# Reading a Minibinder's Interface with FlgN

Our target is a FlgN protein from Actinomycetes, and our binder is a helical minibinder of 79 residues.

Target sequence: MDHQHLSTLLWREQELLDLLLFKAEEKQYLILSGKTRWLARIAHEIEVVLEQLRTLEVERAAATEQIAGRLGMDANPSLRQLADSAPAPWSDLYAKHHESLLVLVTELRGLSDANREMLEGGLAAISDALTSARTPSAGTYTNSGRAAGNAYRSVTLDGAL

Starting binder sequence: SERMLRVTQEQLETLSRLIRSAERRGLPRLYRYFTRAKRSISEEYEENKDSDDEDDEEAFVSFVRKIVAQAIILYYKIL

Folding the sequences together gives this model.
């Protein structure tokens, strides 16, 4: 049934977000260690999880649309709206999923914001080291960073909550 | 020195991989910064390649390794 299918997708999405948070924290510890050996590997593992999340979000949107049609709802309701409109026991299940996903997304956004703010400092450090070698053209370029990182940014999930 | 050449080639190859990855991901600030670092290391090598002084060799090797390690760490912080 469509509710059971959507519930399965929501559980899988929660599992992948939890895994992503775990790997994001692992990456922070590897960076703090000052060793570069495993950074490429953890970055690749994070990208695999992000791709799985992107695929899953497409499936969730489709499942949500089917349920919305049967409930006479907006074509792309939020998970909160589904929780308010769905029959028991699905209403309680969707409400629990909404709460859990919101916590995970909030934690991931915090990590993403922290990573984005480090870019200016890192560029300055490399610039300073290059200037110490008396190579004047290398040390003059700095910019504030725009995040392009491993941060999870899903407009679809944000709208679904 | 032979060691300076070998370390320089190794580290420049590593920067080249970072440059290609930054290009694929659309990270132009990192692309430009790593390209400048690659050029600076090449210039520093040419300036020091004929030194017979063991202390100069070790200082150069340490400098190049430090720059590239910092570049790797910065890159993966942004990812």
């Amino acid at each position: 049934m469509d509710h059971q299918h959507l519930s399965t997708l929501l559980w899988r999405e929660q599992e992948l977000l939890d895994l992503l948070l775990f790997k994001a924290e692992e990456k922070q510890y590897l960076i703090l260690s000052g060793k570069t050996r495993w950074l490429a590997r953890i970055a690749h593992e994070i990208e695999v999880v992000l791709e799985q999340l992107r695929t899953l979000e497409v499936e969730r949107a489709a499942a949500t649309e089917q349920i919305a049609g049967r409930l006479g709802m907006d074509a792309n309701p939020s998970l909160r709206q589904l929780a308010d409109s769905a029959p028991a026991p699905w209403s309680d299940l969707y409400a629990k999923h909404h709460e859990s996903l919101l916590v995970l997304v909030t934690e991931l956004r915090g990590l993403s914001d922290a990573n984005r703010e480090m870019l200016e400092g890192g560029l300055a450090a490399i610039s300073d080291a290059l200037t110490s070698a008396r190579t004047p053209s290398a040390g003059t370029y700095t910019n504030s960073g725009r995040a392009a990182g491993n941060a999870y940014r899903s407009v679809t999930l944000d709208g679904a909550l | 020195s032979e060691r300076m050449l070998r370390v320089t080639q190794e580290q420049l190859e590593t920067l080249s991989r970072l440059i290609r990855s930054a290009e694929r991901r659309g990270l132009p600030r990192l692309y430009r910064y790593f390209t400048r670092a690659k050029r600076s290391i090449s210039e520093e090598y040419e300036e020091n390649k004929d030194s017979d002084d063991e202390d100069d060799e070790e200082a150069f090797v340490s400098f190049v390794r430090k720059i590239v390690a910092q570049a790797i760490i910065l890159y993966y912080k942004i990812l």

The site on the target is mostly helical and draws on three stretches of its chain: K27 to E47, N115 to R134, and a largely looped segment from G149 to L161. Every structure and effect described here rests on a computed prediction of the interface, with nothing measured.

Each design makes one replacement in the parent, meaning the best binder so far. A replacement is carried forward only if it improves on that parent.

## E44L

What's the verdict on E44L, in the binder's second helix? Very favourable: predicted binding improves greatly, and this design becomes the parent.

With glutamate here, the binder has no reliably predicted placement on the target. With leucine, position 44 rests against target A133 and Y152. A methyl group and an aromatic ring plausibly make better neighbours for leucine than for a carboxylate, which is costly to take out of water.

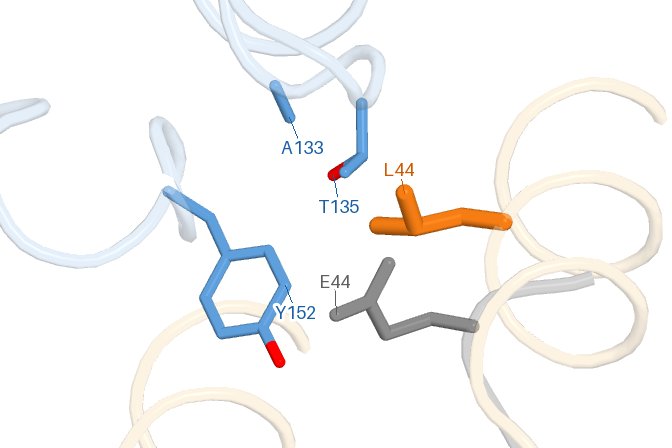
E44L, with the old side chain in gray, the new one in orange, and target A133, T135 and Y152 in blue. Only one of the repeated predictions is pictured each time, with dashes for its possible hydrogen bonds; only those that persist from model to model count as bonds in the text.

## F63I

Is F63I, in the third helix, predicted to improve on the parent? No, it is a step backward, so F63 stays.

The phenylalanine reaches target A129, L130, A133, Y152 and V155, whereas isoleucine keeps only A133. Binder D55 and D56 also lose backbone hydrogen bonds to target R153 and Y152, and binder I67 trades target L157 for A129. The broad ring seems to bridge two stretches of the target in a way that a shorter, branched side chain cannot.

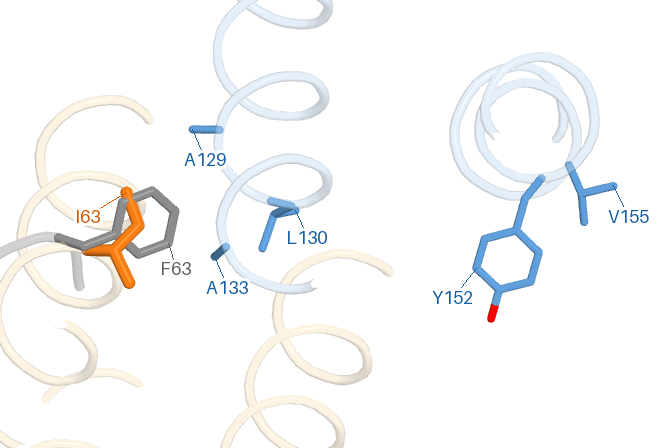
F63I beside target A129, L130, A133, Y152 and V155.

## K77L

Would you call K77L, near the end of the third helix, a gain, a loss or neutral? A large predicted gain, and it is carried forward.

Lysine already lies against target I31, N115 and M118, with a backbone hydrogen bond to N115. Leucine keeps all of this, reaches target L119 and adds a backbone hydrogen bond to target K27. Nearby, binder I73 picks up target I31, while binder Q70 loses target L161. This largely nonpolar patch probably prefers a hydrocarbon side chain with no charge at its tip.

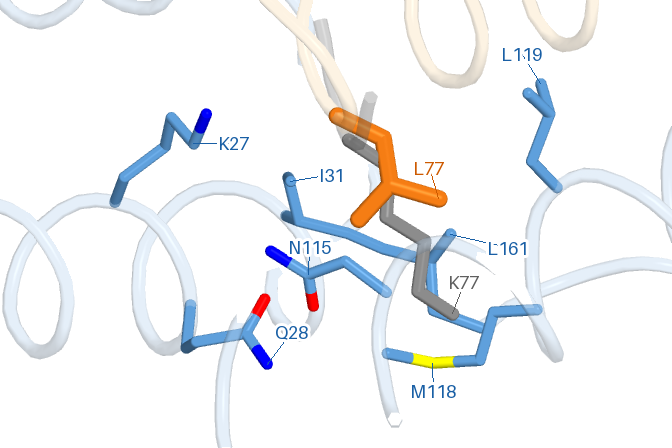
K77L among target K27, I31, N115, M118 and L119.

## E47A

Were the binder to carry E47A in its second helix, how would it fare? Likely on par with the parent, which stays as it is.

The glutamate forms a salt bridge with target R134, and alanine finds no lasting partner. Far away, binder L79 gains contact with target A43 and a backbone hydrogen bond to target K27. These gains may compensate, or the bridge may be worth little, as is common where water competes for the charges.

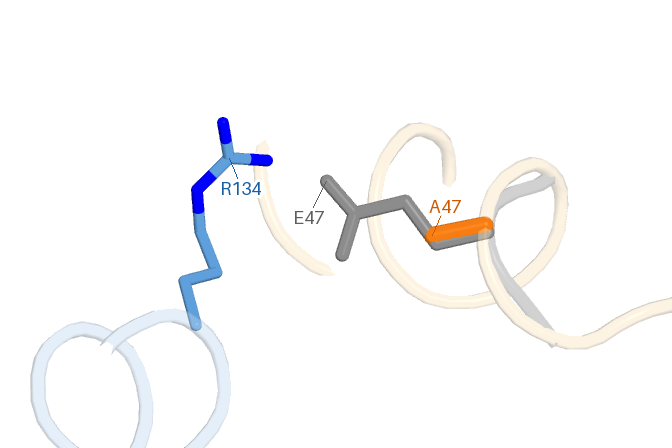
Binder E47A near target R134.

## A69K

True or false: A69K, in the third helix, would favour binding? True, according to the prediction, and K69 joins L44 and L77 in the parent.

Alanine only grazes target T36. Lysine lies against that residue and donates a hydrogen bond to the backbone of target G34. Loops often leave carbonyl groups available, and a long side chain ending in an amine appears well suited to reaching this one.

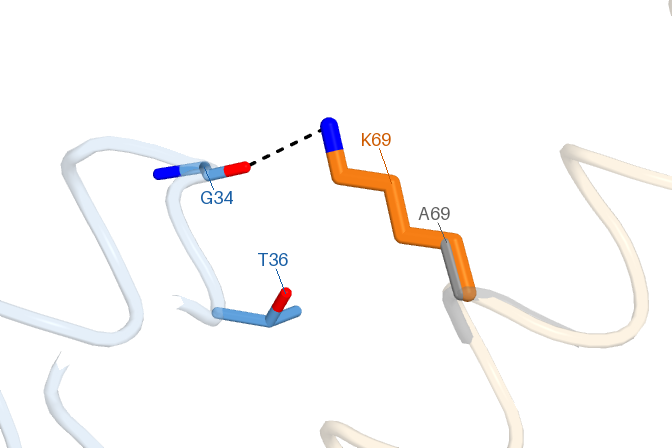
A69K next to target G34 and T36.

## Y76V

What should we make of Y76V, in the third helix? It is very unfavourable, with much weaker predicted binding, and is dropped.

Tyrosine covers target L39, A40 and A43. Valine keeps the backbone hydrogen bond to target K27 and touches K27, L39 and A43, but misses A40. Binder I72 also loses target T36. The target's small alanines probably leave a shallow surface that a flat ring covers better than valine does.

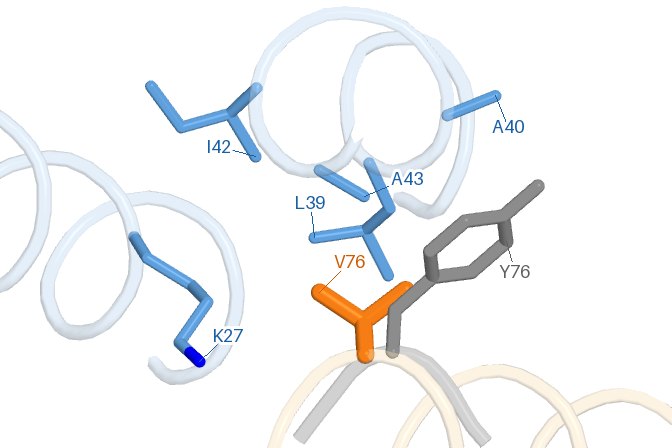
Y76V with target K27, L39, A40 and A43.

## I78A

Should we expect I78A, at the binder's penultimate position, to beat the parent? No, the two are predicted to be roughly equal, and I78 remains.

Both side chains touch target L119. Elsewhere, binder I73 and L74 gain target G34 and I126 respectively, while binder L30 loses target L123 and binder L77 loses its backbone hydrogen bonds to the target. The changes may offset each other, leaving the extra bulk of isoleucine dispensable.

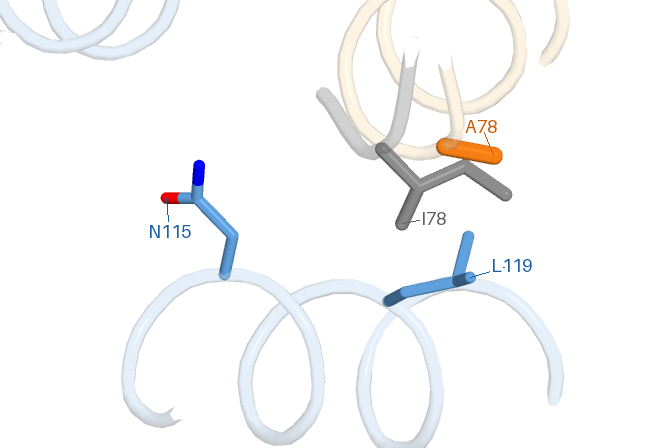
I78A alongside target N115 and L119.

## Q70F

Gain, loss or neutral: where does Q70F, midway along the third helix, belong? Neutral in predicted binding, so the parent keeps glutamine.

Glutamine touches target I126. Phenylalanine retains that contact and adds target G122, L157, A160 and L161. The contacts do not explain why this wider nonpolar footprint brings no benefit.

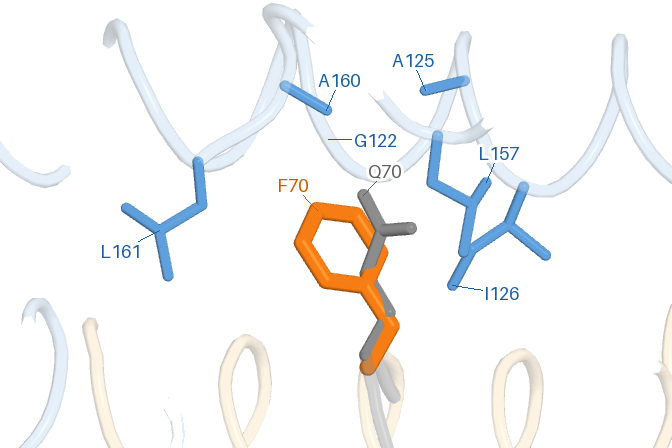
Q70F amid target G122, I126, L157, A160 and L161.

## Y33W

How would the binder fare with Y33W in its second helix? Likely worse than the parent, so the replacement is set aside.

Tyrosine rests on target L123. Tryptophan does too, adding target I126 and a hydrogen bond to target S127. Yet binder L44, K69 and L77 lose their packing against target Y152, T36 and L119 respectively. Accommodating the larger ring may shift the binder enough to loosen distant parts of the interface.

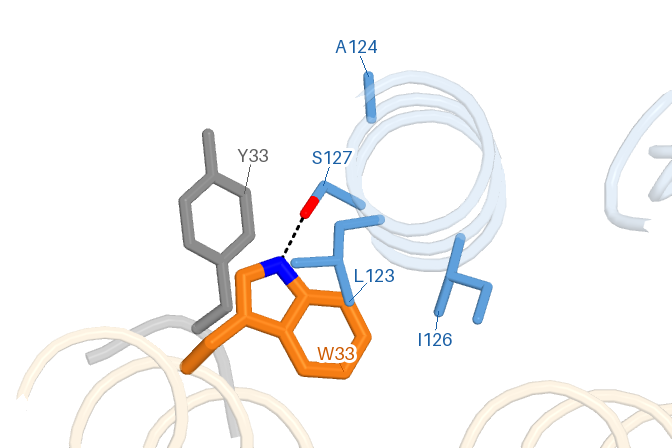
Y33W facing target L123, I126 and S127.

## F60Y

Is it true that F60Y, in the third helix, would favour binding? No; predicted binding is essentially unaffected, and F60 is retained.

Either ring sits against target Y152. The added hydroxyl makes no new contact with the target, which suggests that the shared aromatic ring provides whatever this position contributes.

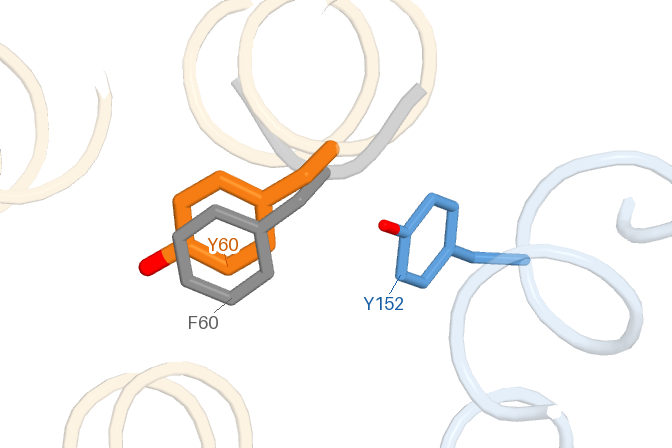
F60Y beside target Y152.

## D56N

What's the verdict on D56N, early in the third helix? Neutral: computed binding is about the same, and the parent stands.

Aspartate makes a backbone hydrogen bond to target Y152 and a salt bridge with target R153. Asparagine keeps the backbone bond and exchanges the bridge for another hydrogen bond to Y152. A negative charge does not appear necessary here.

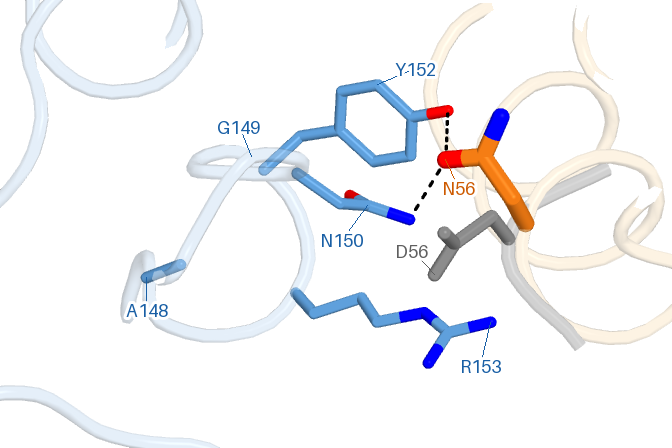
D56N near target N150, Y152 and R153.

## Y76L

Does Y76L come out ahead of the parent? No, it is predicted to be a long step backward, and tyrosine stays.

Leucine preserves the backbone hydrogen bond to target K27 and the contact with L39, but gives up target A40 and A43. Binder K69 and L77 lose hydrogen bonds to target G34 and N115, and binder I72 leaves target T36. Taken with valine, this suggests that hydrophobicity alone cannot replace tyrosine's reach and flat face.

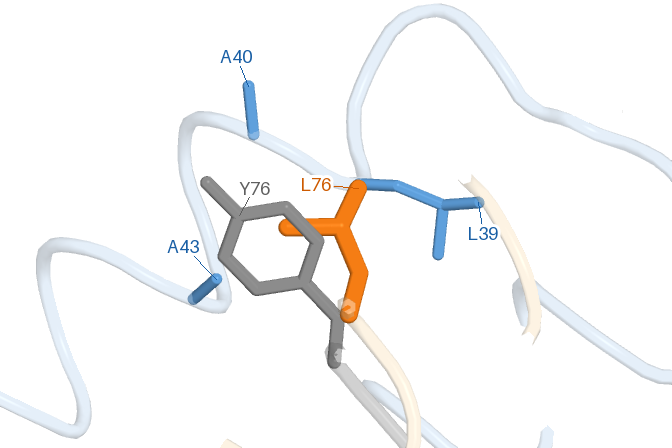
Y76L with target L39, A40 and A43.

## L74Y

Is L74Y, in the third helix, a gain, a loss or neutral? A large predicted loss, and it goes no further.

Leucine nestles against target L119, G122 and L123. Tyrosine touches target M118, L119, G122, I126 and L161, but loses L123. Glycine leaves a hollow on a helix, and the rigid ring may fit this one poorly even while brushing more neighbours.

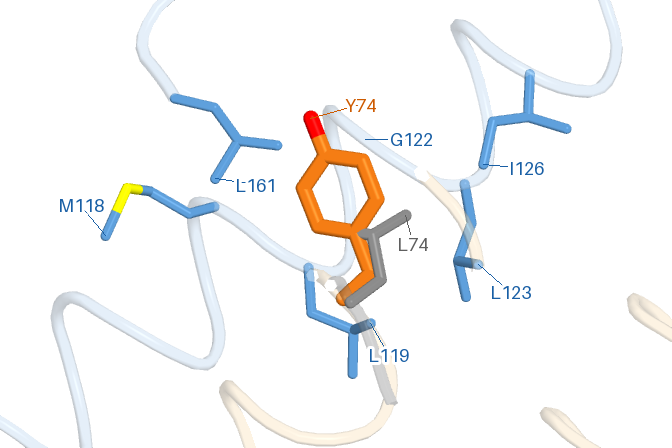
L74Y among target M118, L119, G122, L123, I126 and L161.

## L74H

Were the binder to carry L74H instead, how would it do? Likely far worse than the parent, which keeps leucine.

Histidine holds on to target L119 and G122 but, like tyrosine, loses L123. Both replacements put a flat ring bearing polar atoms into a nonpolar recess. Their shared outcome suggests that leucine's shape and hydrocarbon character matter here.

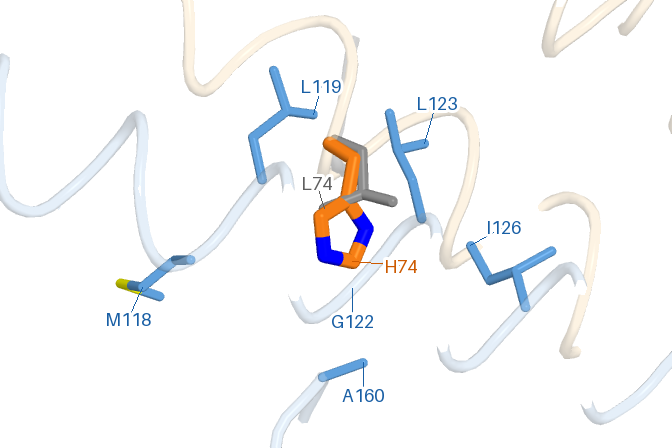
L74H next to target L119, G122 and L123.

## Y33E

True or false: Y33E would strengthen binding relative to the parent? False; modelled binding hardly changes, and Y33 remains.

Glutamate contacts target L123 as tyrosine does, presumably through its methylene groups. Position 33 therefore seems not to need a ring, and the trouble with tryptophan more likely comes from excess bulk.

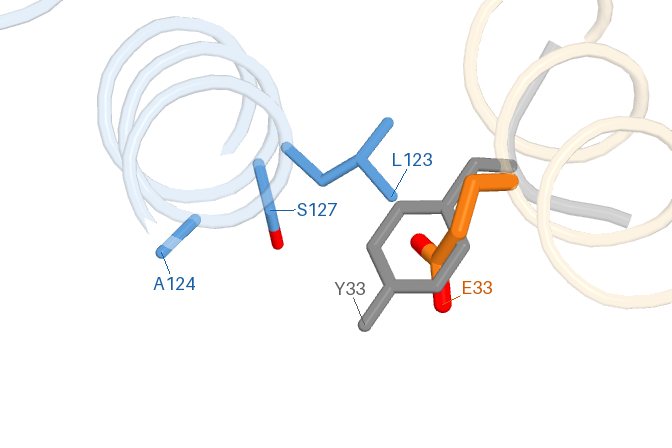
Y33E facing target L123, A124 and S127.

## S40V

How should we judge S40V, in the second helix? Neutral, with predicted binding about level, so serine stays.

Serine touches target L130, and valine reaches both L130 and R134. Binder R36 gains hydrogen bonds to target S127 and contact with L130, while binder K69 slips off target T36. Gains on one side of the site may be cancelled by the loss on the other.

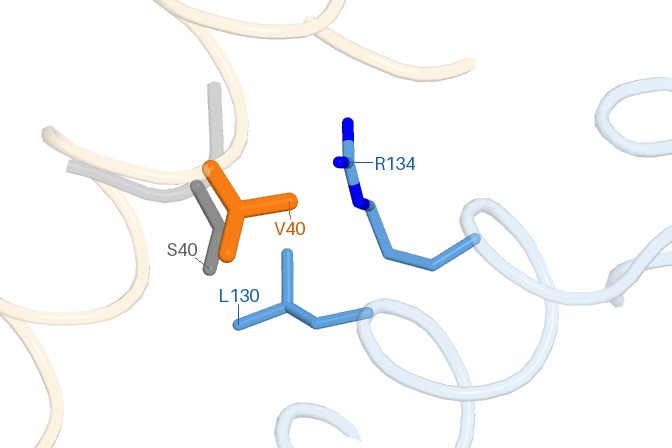
S40V alongside target L130 and R134.

## I41Y

Is I41Y, the next position along, expected to be an improvement? No, it is a major predicted setback and is not kept.

Isoleucine only brushes target L130, and tyrosine makes no consistent contact with the target, so the interface contacts do not account for so large an effect. One possibility is that I41 supports the packing of the binder's own helices, which tyrosine disturbs.

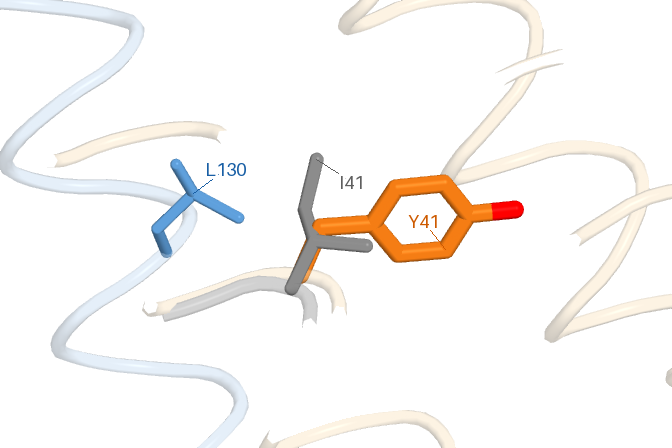
I41Y near target L130.

## D56H

Which label fits D56H: gain, loss or neutral? Neutral, as computed, and the parent is unchanged.

Histidine gives up aspartate's salt bridge with target R153 and its backbone hydrogen bond to target Y152, keeping only a glancing contact with that tyrosine. Binder L44 also loses Y152. Together with asparagine, this implies that the polar contacts at position 56 contribute little overall.

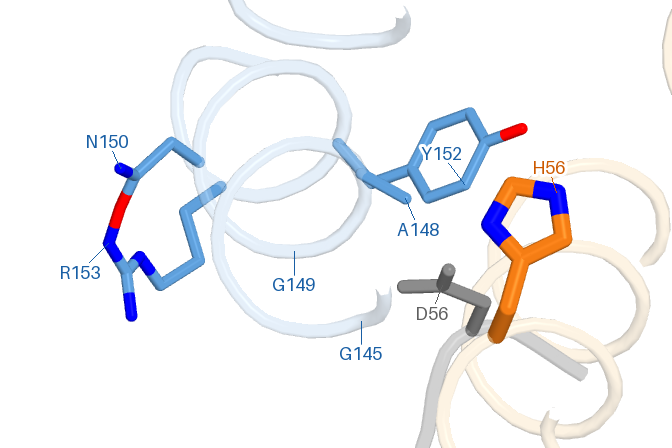
D56H with target G149, N150, Y152 and R153.

## The resulting binder

The best design overall combines E44L, K77L and A69K. Its predicted binding is far better than that of the starting binder, and its interface is modelled with confidence.

Final binder sequence: SERMLRVTQEQLETLSRLIRSAERRGLPRLYRYFTRAKRSISELYEENKDSDDEDDEEAFVSFVRKIVKQAIILYYLIL

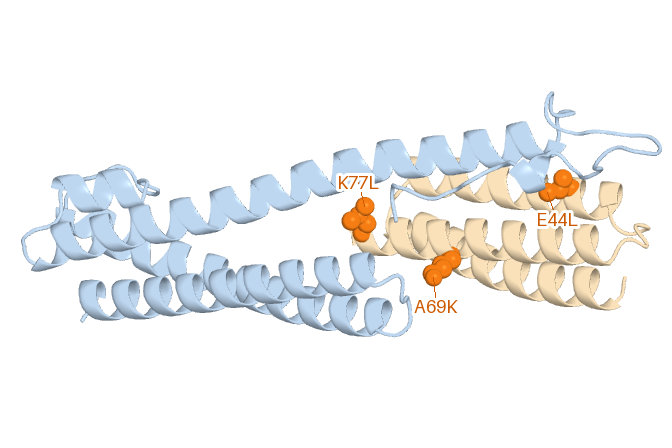
The whole complex, with the target in pale blue, the binder in pale orange, and the side chains from E44L, A69K and K77L as orange spheres.

## What does FlgN want from a binder?

The predictions favour well-fitted nonpolar side chains at both ends of the interface. At one end, binder L44 and the ring of F63 share target A133 and Y152. At the other, binder L77 lies against target I31, M118 and L119, binder L74 fits over target G122 between L119 and L123, and binder Y76 covers target L39, A40 and A43. A long hydrogen bond donor, lysine at binder position 69, adds a link to the target's loop at G34.

They are more permissive at binder positions 40, 47, 56, 60, 70 and 78, at least for the replacements tried singly here. Either of the salt bridges made by binder E47 and D56 can go without a clear predicted cost, and position 33 accepts glutamate as readily as tyrosine.

Within the binder, they disfavour glutamate at 44, lysine at 77, smaller aliphatic side chains at 63 or 76, polar rings at 74, tryptophan at 33 and tyrosine at 41. Touching more of the target is not enough, because the predictions favour side chains whose shape suits their patch and leaves the main contacts in place.